# Side-chain swaps in a minibinder for a phasin domain protein

The target is a phasin domain-containing protein from unclassified bacteria.

Target sequence: MSQPPEFEIPENVRDFAEKSVDQAKDAYSQLMDATKKAQDVVAKSSEVMTSGAKELNEKALGFAMDNMDASFKLAGQLVSAKDLQEALEIQSKFARKQMESYTEQTKEISNLMASAAKKAQPK

Starting binder: LSEKLERLQSLLRRLMEEFLRRFDGSNPPADILIVLIFGNIFFGLSPYIRVYESILRAASRRRRRRRRR

Predicted starting complex, target first:
């Protein structure tokens, strides 16, 4: 027992993963369409939201869509990886980008939330 | 509208559970691949959930007020 497996990914696993990613992408697309419609309704009603809150929602939704698009792109790359070692390399490179993007997005969202809270303070 | 978010979350959970049932750890490389794929999707979905719920609640309040007319 001196030889490990080659870390090959069976074709039936790859096929399951591909179908799963496709199903998830379709469900996400429907969610995205519904979210855009809801955002349009909210954006057209100044009585429901202040301009600061509208900006926060628009920015946050843009970040969220960017993150999901990146996640599905990565999923496609992982499905096509020839073995586990290649998949881990792809994941490692992308994880750094995601952590940097998440950190930047969280900071900007926090700044926008703080700005909105200051506008709500009484004089 | 929250139905579509719940459907996505339920779908992802079911797909992961179905995989684990079919490939019950008999192929560790396959298990790791699936965890990577779904893990990345769940990670990307987390900020989206917060934004989606905020928008949905605002839209729901607006519809209730108009409907009372």
């Amino acid at each position: 027992m001196s030889q490990p497996p080659e870390f090959e990914i069976p074709e039936n696993v790859r096929d399951f993963a591909e179908k799963s990613v496709d199903q998830a992408k379709d469900a996400y697309s429907q969610l995205m369409d519904a979210t855009k419609k809801a955002q349009d309704v909210v954006a057209k009603s100044s009585e429901v939201m202040t301009s600061g809150a509208k900006e926060l929602n628009e920015k946050a939704l843009g970040f969220a869509m960017d993150n999901m698009d990146a996640s599905f792109k990565l999923a496609g790359q992982l499905v096509s990886a020839k073995d586990l070692q290649e998949a881990l390399e792809i994941q490692s490179k992308f994880a750094r980008k995601q952590m940097e993007s998440y950190t930047e997005q969280t900071k900007e969202i926090s700044n926008l939330m703080a700005s909105a809270a200051k506008k709500a303070q009484p004089k | 509208l929250s139905e579509k978010l719940e459907r996505l979350q339920s779908l992802l959970r079911r797909l992961m559970e179905e995989f684990l049932r079919r490939f019950d750890g008999s192929n560790p490389p396959a298990d790791i691949l699936i965890v990577l794929i779904f893990g990345n999707i769940f990670f990307g979905l987390s900020p989206y959930i917060r934004v989606y719920e905020s928008i949905l609640r605002a839209a729901s309040r607006r519809r209730r007020r108009r409907r009372r007319r």

All structures and binding outcomes here are computed predictions, not measurements.

## L8V/F38Q

With L8V/F38Q, the binder's predicted hold loosens sharply compared with the template, the best design so far and for now the starting binder. Binder Leu8 rests on target Ala27 and Tyr28, and binder Phe38 on target Ser20. The mutant has no reliable pose, perhaps because shorter valine and polar glutamine cover this surface poorly.

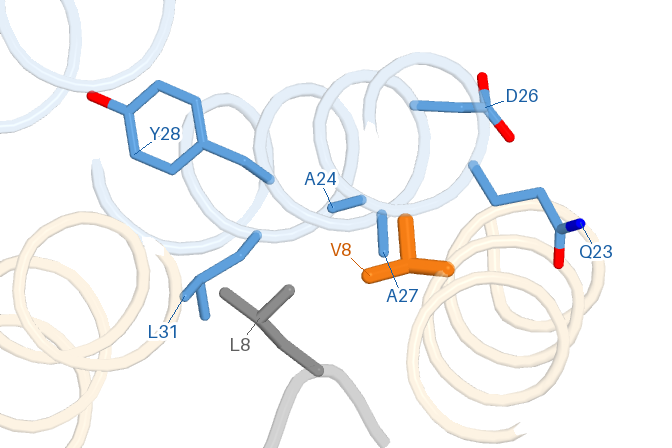
L8V laid onto the template's pose, with the old side chain gray, the new one orange and target residues, including Ala27 and Tyr28, blue. These views use one predicted model apiece and draw its polar contacts as dashes; the text counts only contacts that most of the models share.

## L11I/L12Y

L11I/L12Y makes modelled binding deteriorate badly. In the template's first helix, Leu11 meets target Gln23 and Leu12 only grazes target Ala24. No dependable pose emerges. Isoleucine's branching near the backbone or tyrosine's bulk may fit poorly.

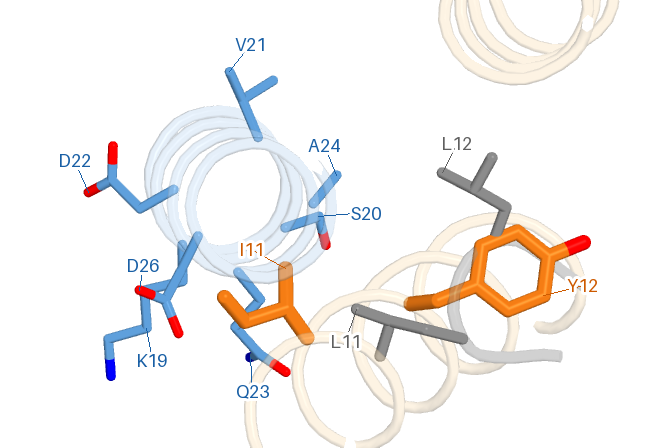
L11I/L12Y laid onto the template's pose, near target Gln23 and Ala24.

## F23A/Y48F

For F23A/Y48F, the predicted verdict is strongly unfavorable. Binder Phe23, in the loop, covers target Asn12 and Val13. Binder Tyr48, in the second helix, lies among target Tyr28, Leu31, Thr35, Leu61 and Ala64 and hydrogen-bonds to that threonine. The mutant loses a ring and a hydroxyl together, and its uncertain pose cannot show which matters.

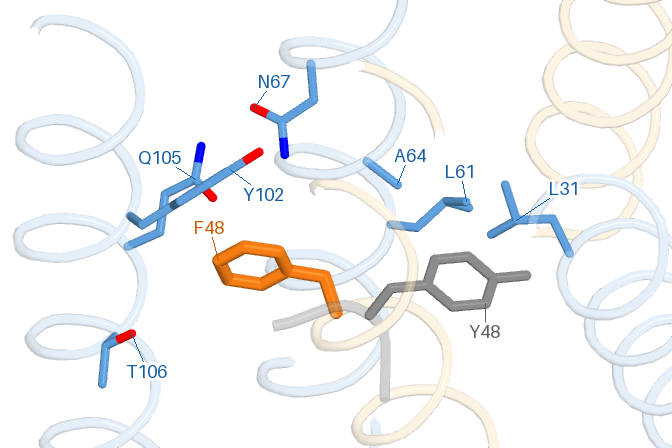
Y48F with target Leu31, Leu61 and Ala64.

## L15M/L33I

L15M/L33I is a predicted loss for binding. Binder Leu15 sits on target Ser20, and binder Leu33 against target Ile9 and Leu78. Both swaps stay hydrophobic, yet the pose becomes unreliable, suggesting that shape matters at one or both sites.

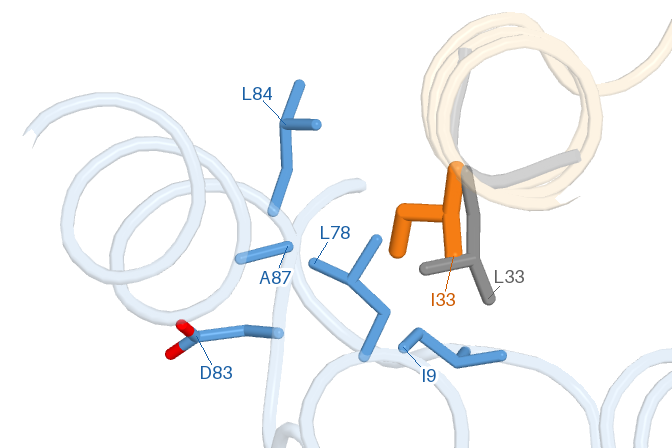
L33I with target Ile9 and Leu78.

## R22Y/N40Q

When you put R22Y/N40Q into the binder, predicted affinity falls steeply. Template Arg22 leans on target Phe16, while template Asn40 touches target Leu74 and hydrogen-bonds to target Gln91 and, through a backbone bond, Ser71. The mutant cannot be placed with confidence. Glutamine's extra carbon could misalign those bonds, though the new tyrosine may also contribute.

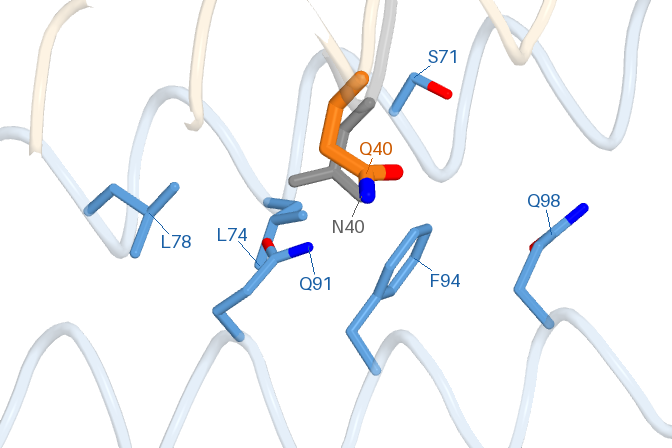
N40Q with target Ser71, Leu74 and Gln91.

## F23N/Y52H

With F23N/Y52H, the modelled grip loosens. Binder Asn23 makes no lasting contact where phenylalanine covered target Asn12 and Val13. Binder His52 only brushes target Leu31, whereas tyrosine lay against both Leu31 and Thr35. The pose shifts, and binder Arg62 leaves target Ser45. These smaller, polar side chains probably bury too little surface.

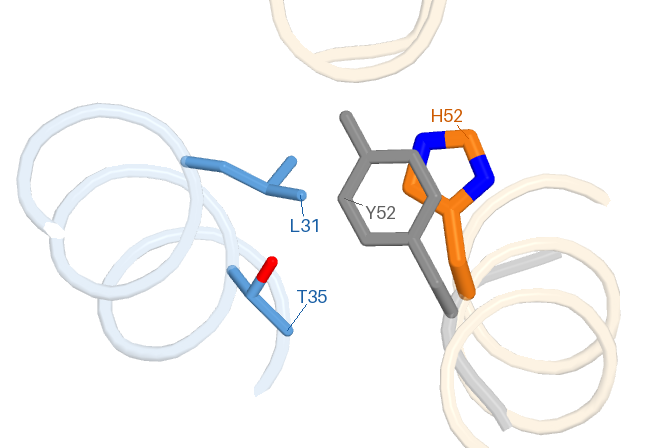
Y52H with target Leu31 and Thr35.

## F23W/Y48E

F23W/Y48E greatly weakens predicted binding and leaves no trustworthy pose. Glutamate at binder position 48 would bring a charge among target Leu31, Leu61 and Ala64, where shedding its water is costly. Tryptophan at binder position 23 may also be too large for the site by target Val13.

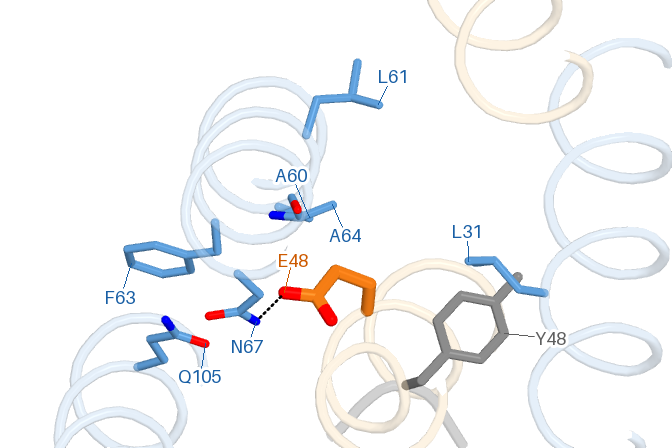
Y48E with target Leu31, Leu61 and Ala64.

## A30I/F43M

For A30I/F43M, the computed verdict is heavily unfavorable. In the template's second helix, Ala30 sits against target Val13 and Phe43 against target Tyr102. The mutant finds no convincing pose. Isoleucine may crowd a space suited to a methyl group, or methionine may be a poor substitute for ring-to-ring contact.

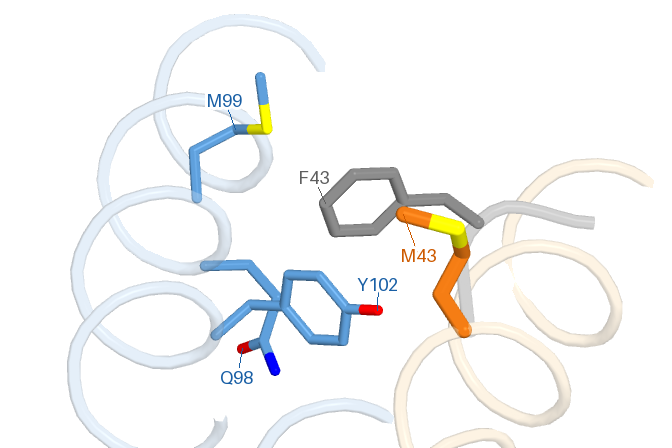
F43M with target Gln98, Met99 and Tyr102.

## Y48F/R62V

Y48F/R62V is a predicted gain for binding, and this mutant becomes the template. Binder Phe48 gives up the hydrogen bond to target Thr35 and the contact with Leu61, but stays against Tyr28, Leu31, Thr35 and Ala64 and adds Met68. Binder Val62 keeps arginine's contacts with target Ser45 and Val48, though not Val41, and binder Ile34 gains target Val13.

Less polar side chains plausibly suit both sites. The hydroxyl appears dispensable here, which points suspicion at F23A in the earlier F23A/Y48F pair.

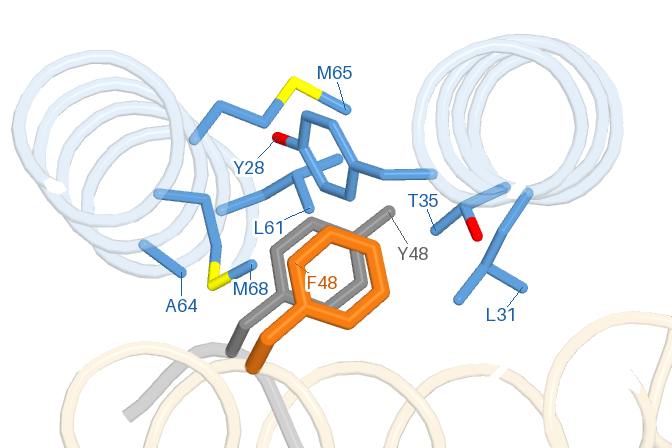
Y48F with target Tyr28, Leu31, Thr35, Ala64 and Met68.

## L11F/A59L

When you put L11F/A59L into the template, expected affinity drops sharply. Binder Phe11 keeps leucine's contact with target Gln23 and adds Ala24, and binder Leu59 presses on target Val42, which alanine only grazed. Elsewhere, binder Lys4 loses target Gln30 and Leu31, and binder Ile34 loses target Val13. The added bulk may push neighboring parts of the interface apart.

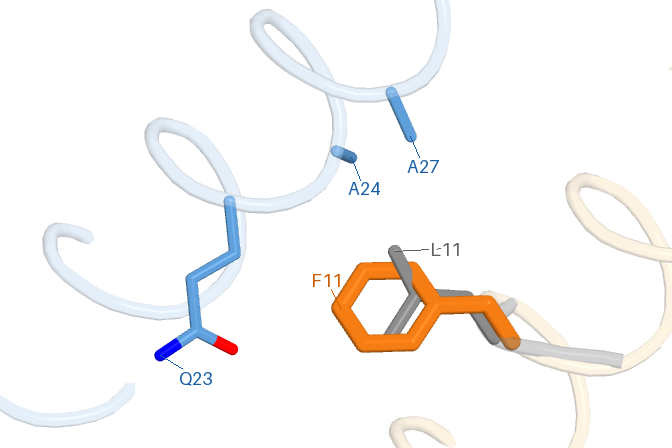
L11F with target Gln23, Ala24 and Ala27.

## L45V/I55Q

With L45V/I55Q, the predicted hold becomes much looser, and the pose is uncertain. Template Leu45 reaches target Met68, and template Ile55 nestles among target Ala38, Gln39 and Leu61. Valine may fall short of the methionine, while glutamine would put a polar amide in a largely nonpolar spot.

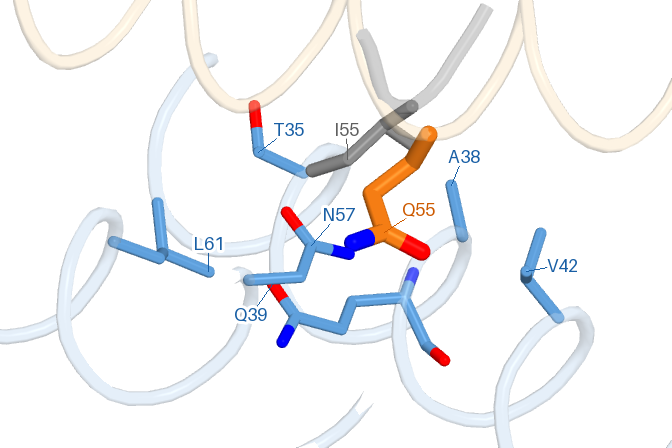
I55Q laid onto the template's pose, near target Ala38, Gln39 and Leu61.

## F48N/I55T

F48N/I55T makes computed binding deteriorate. Binder Asn48 touches target Ala64 and hydrogen-bonds to its backbone, but abandons Tyr28, Leu31, Thr35 and Met68. Binder Thr55 keeps target Ala38 and loses Gln39 and Leu61. Binder Phe38 picks up target Ser20, while binder Ile34 leaves target Val13. The new hydrogen bond apparently cannot repay so much lost packing.

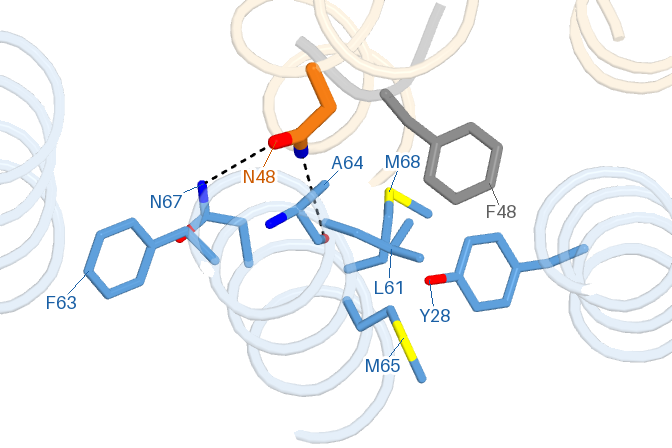
F48N with target Tyr28, Ala64 and Met68.

## L8S/I37V

Looking at L8S/I37V, the modelled verdict is very unfavorable, with no credible pose. Template Leu8 spans target Ala24, Ala27 and Tyr28, and template Ile37 meets target Leu78. Both swaps remove carbon and could leave gaps. Both mutants that shorten binder Leu8 fare badly, although neither changes it alone.

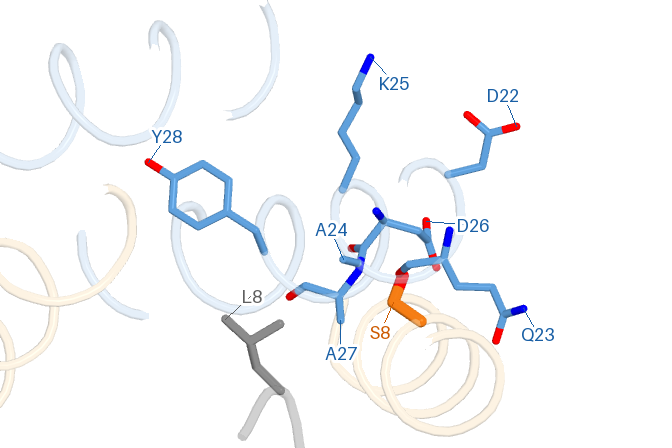
L8S laid onto the template's pose, near target Ala24, Ala27 and Tyr28.

## F19Y/R22E

F19Y/R22E is a modelled gain for binding and becomes the template. Binder Tyr19 touches target Val13 and Phe16, where the outgoing template's phenylalanine met only Phe16. Binder Glu22 has no persistent target contact, but arginine was only skimming Phe16. Binder Phe38 gains target Ser20, and binder Ala59 gains target Ala38. Keeping a ring while widening its reach may help, though the charge reversal could matter too.

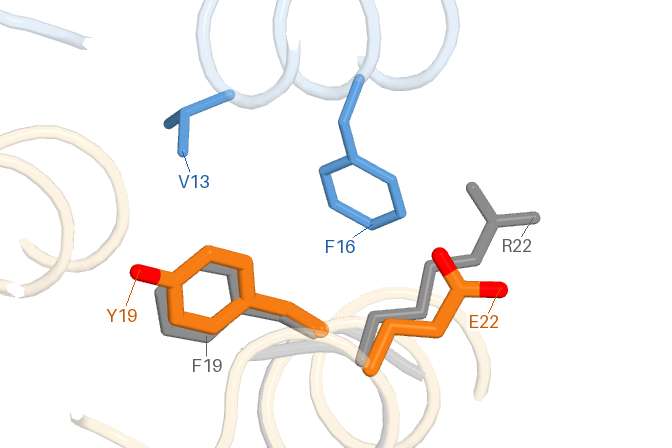
F19Y/R22E with target Val13 and Phe16.

## K4E/G44A

When you put K4E/G44A into the binder, predicted affinity rises, and the mutant takes over as template. Binder Glu4 lies on target Gln30, Leu31 and Ala34, just as lysine did. Binder Ala44 settles against target Met68, where glycine only brushed Met68 and Ser71. Its methyl group may fill a small gap, and alanine generally stabilizes a helix better than glycine.

The gain comes despite binder Phe38 leaving target Ser20, binder Ala59 leaving target Ala38, and binder Asn40 losing its backbone hydrogen bond with target Ser71. Neither swap can take sole credit.

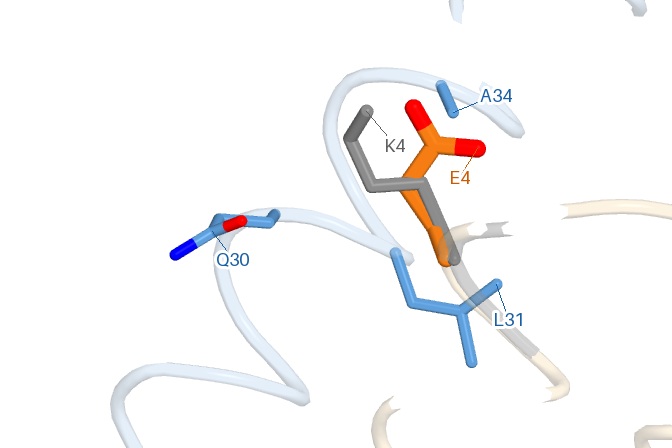
K4E with target Gln30, Leu31 and Ala34.

## L11F/A59L on the updated template

With L11F/A59L in this template, the computed hold loosens. Binder Phe11 adds target Ser20 and Ala24 to Gln23, and binder Leu59 adds target Ala38 to Val41. Binder Ile37, Phe38 and Phe48 also gain target Ala75, Ser20 and Tyr28, respectively. These contacts do not explain the loss, a reminder that touching more residues need not mean fitting better.

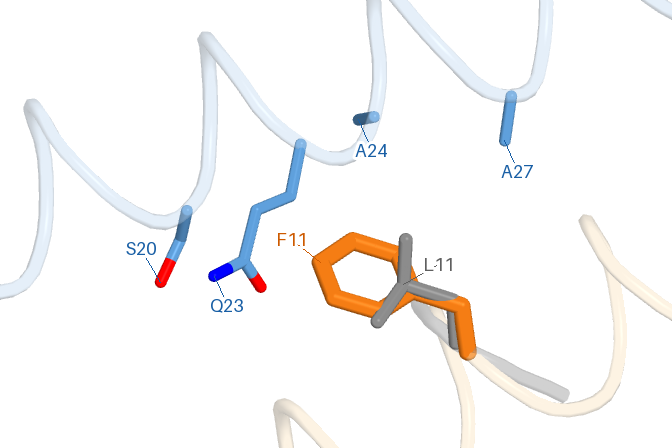
L11F with target Ser20, Gln23 and Ala24.

## The best design

The best design carries K4E/F19Y/R22E/G44A/Y48F/R62V. Its predicted binding is far better than the starting binder's, and its interface is modelled with confidence.

Final binder: LSEELERLQSLLRRLMEEYLREFDGSNPPADILIVLIFGNIFFALSPFIRVYESILRAASRVRRRRRRR

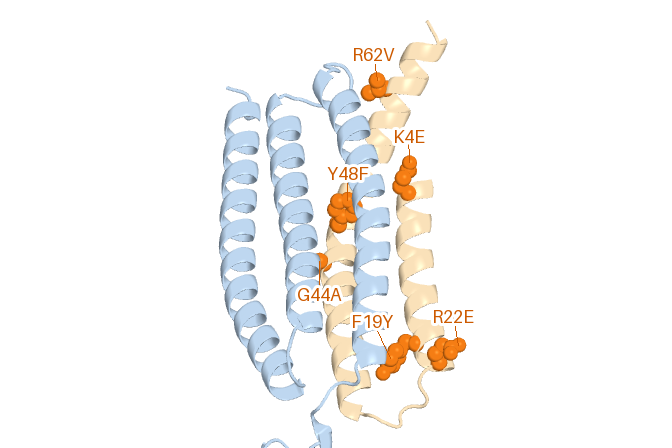
The final complex, with the target pale blue, the binder pale orange and side chains that differ from the start as orange spheres.

## What this target wants from a binder

The predictions favor well-fitted, mostly hydrophobic packing along both binder helices, though paired swaps make each single-position preference an inference. In the second helix, they favor binder Phe48 against target Leu31, Thr35, Ala64 and Met68, supported by nonpolar Leu45 and Ile55 and aromatic Tyr52. Small Ala44 suits target Met68, and Val62 suits target Ser45 and Val48. Binder Leu33 and Ile37 cover target Leu78, and binder Asn40 supplies a hydrogen bond to target Gln91.

In the first helix and loop, the predictions favor leucines at binder positions 8, 11 and 15, facing target Ala27, Gln23 and Ser20. They also favor the rings of binder Tyr19 and Phe23 over the target patch around Val13 and Phe16. Glutamate is accommodated at binder positions 4 and 22.

The predictions argue against small polar or charged side chains at binder position 48, polar ones at 55, shortening Leu8, replacing Phe23, and enlarging positions 11 and 59 together. Even swaps that stay hydrophobic call for care, because shape seems to matter as much as chemistry.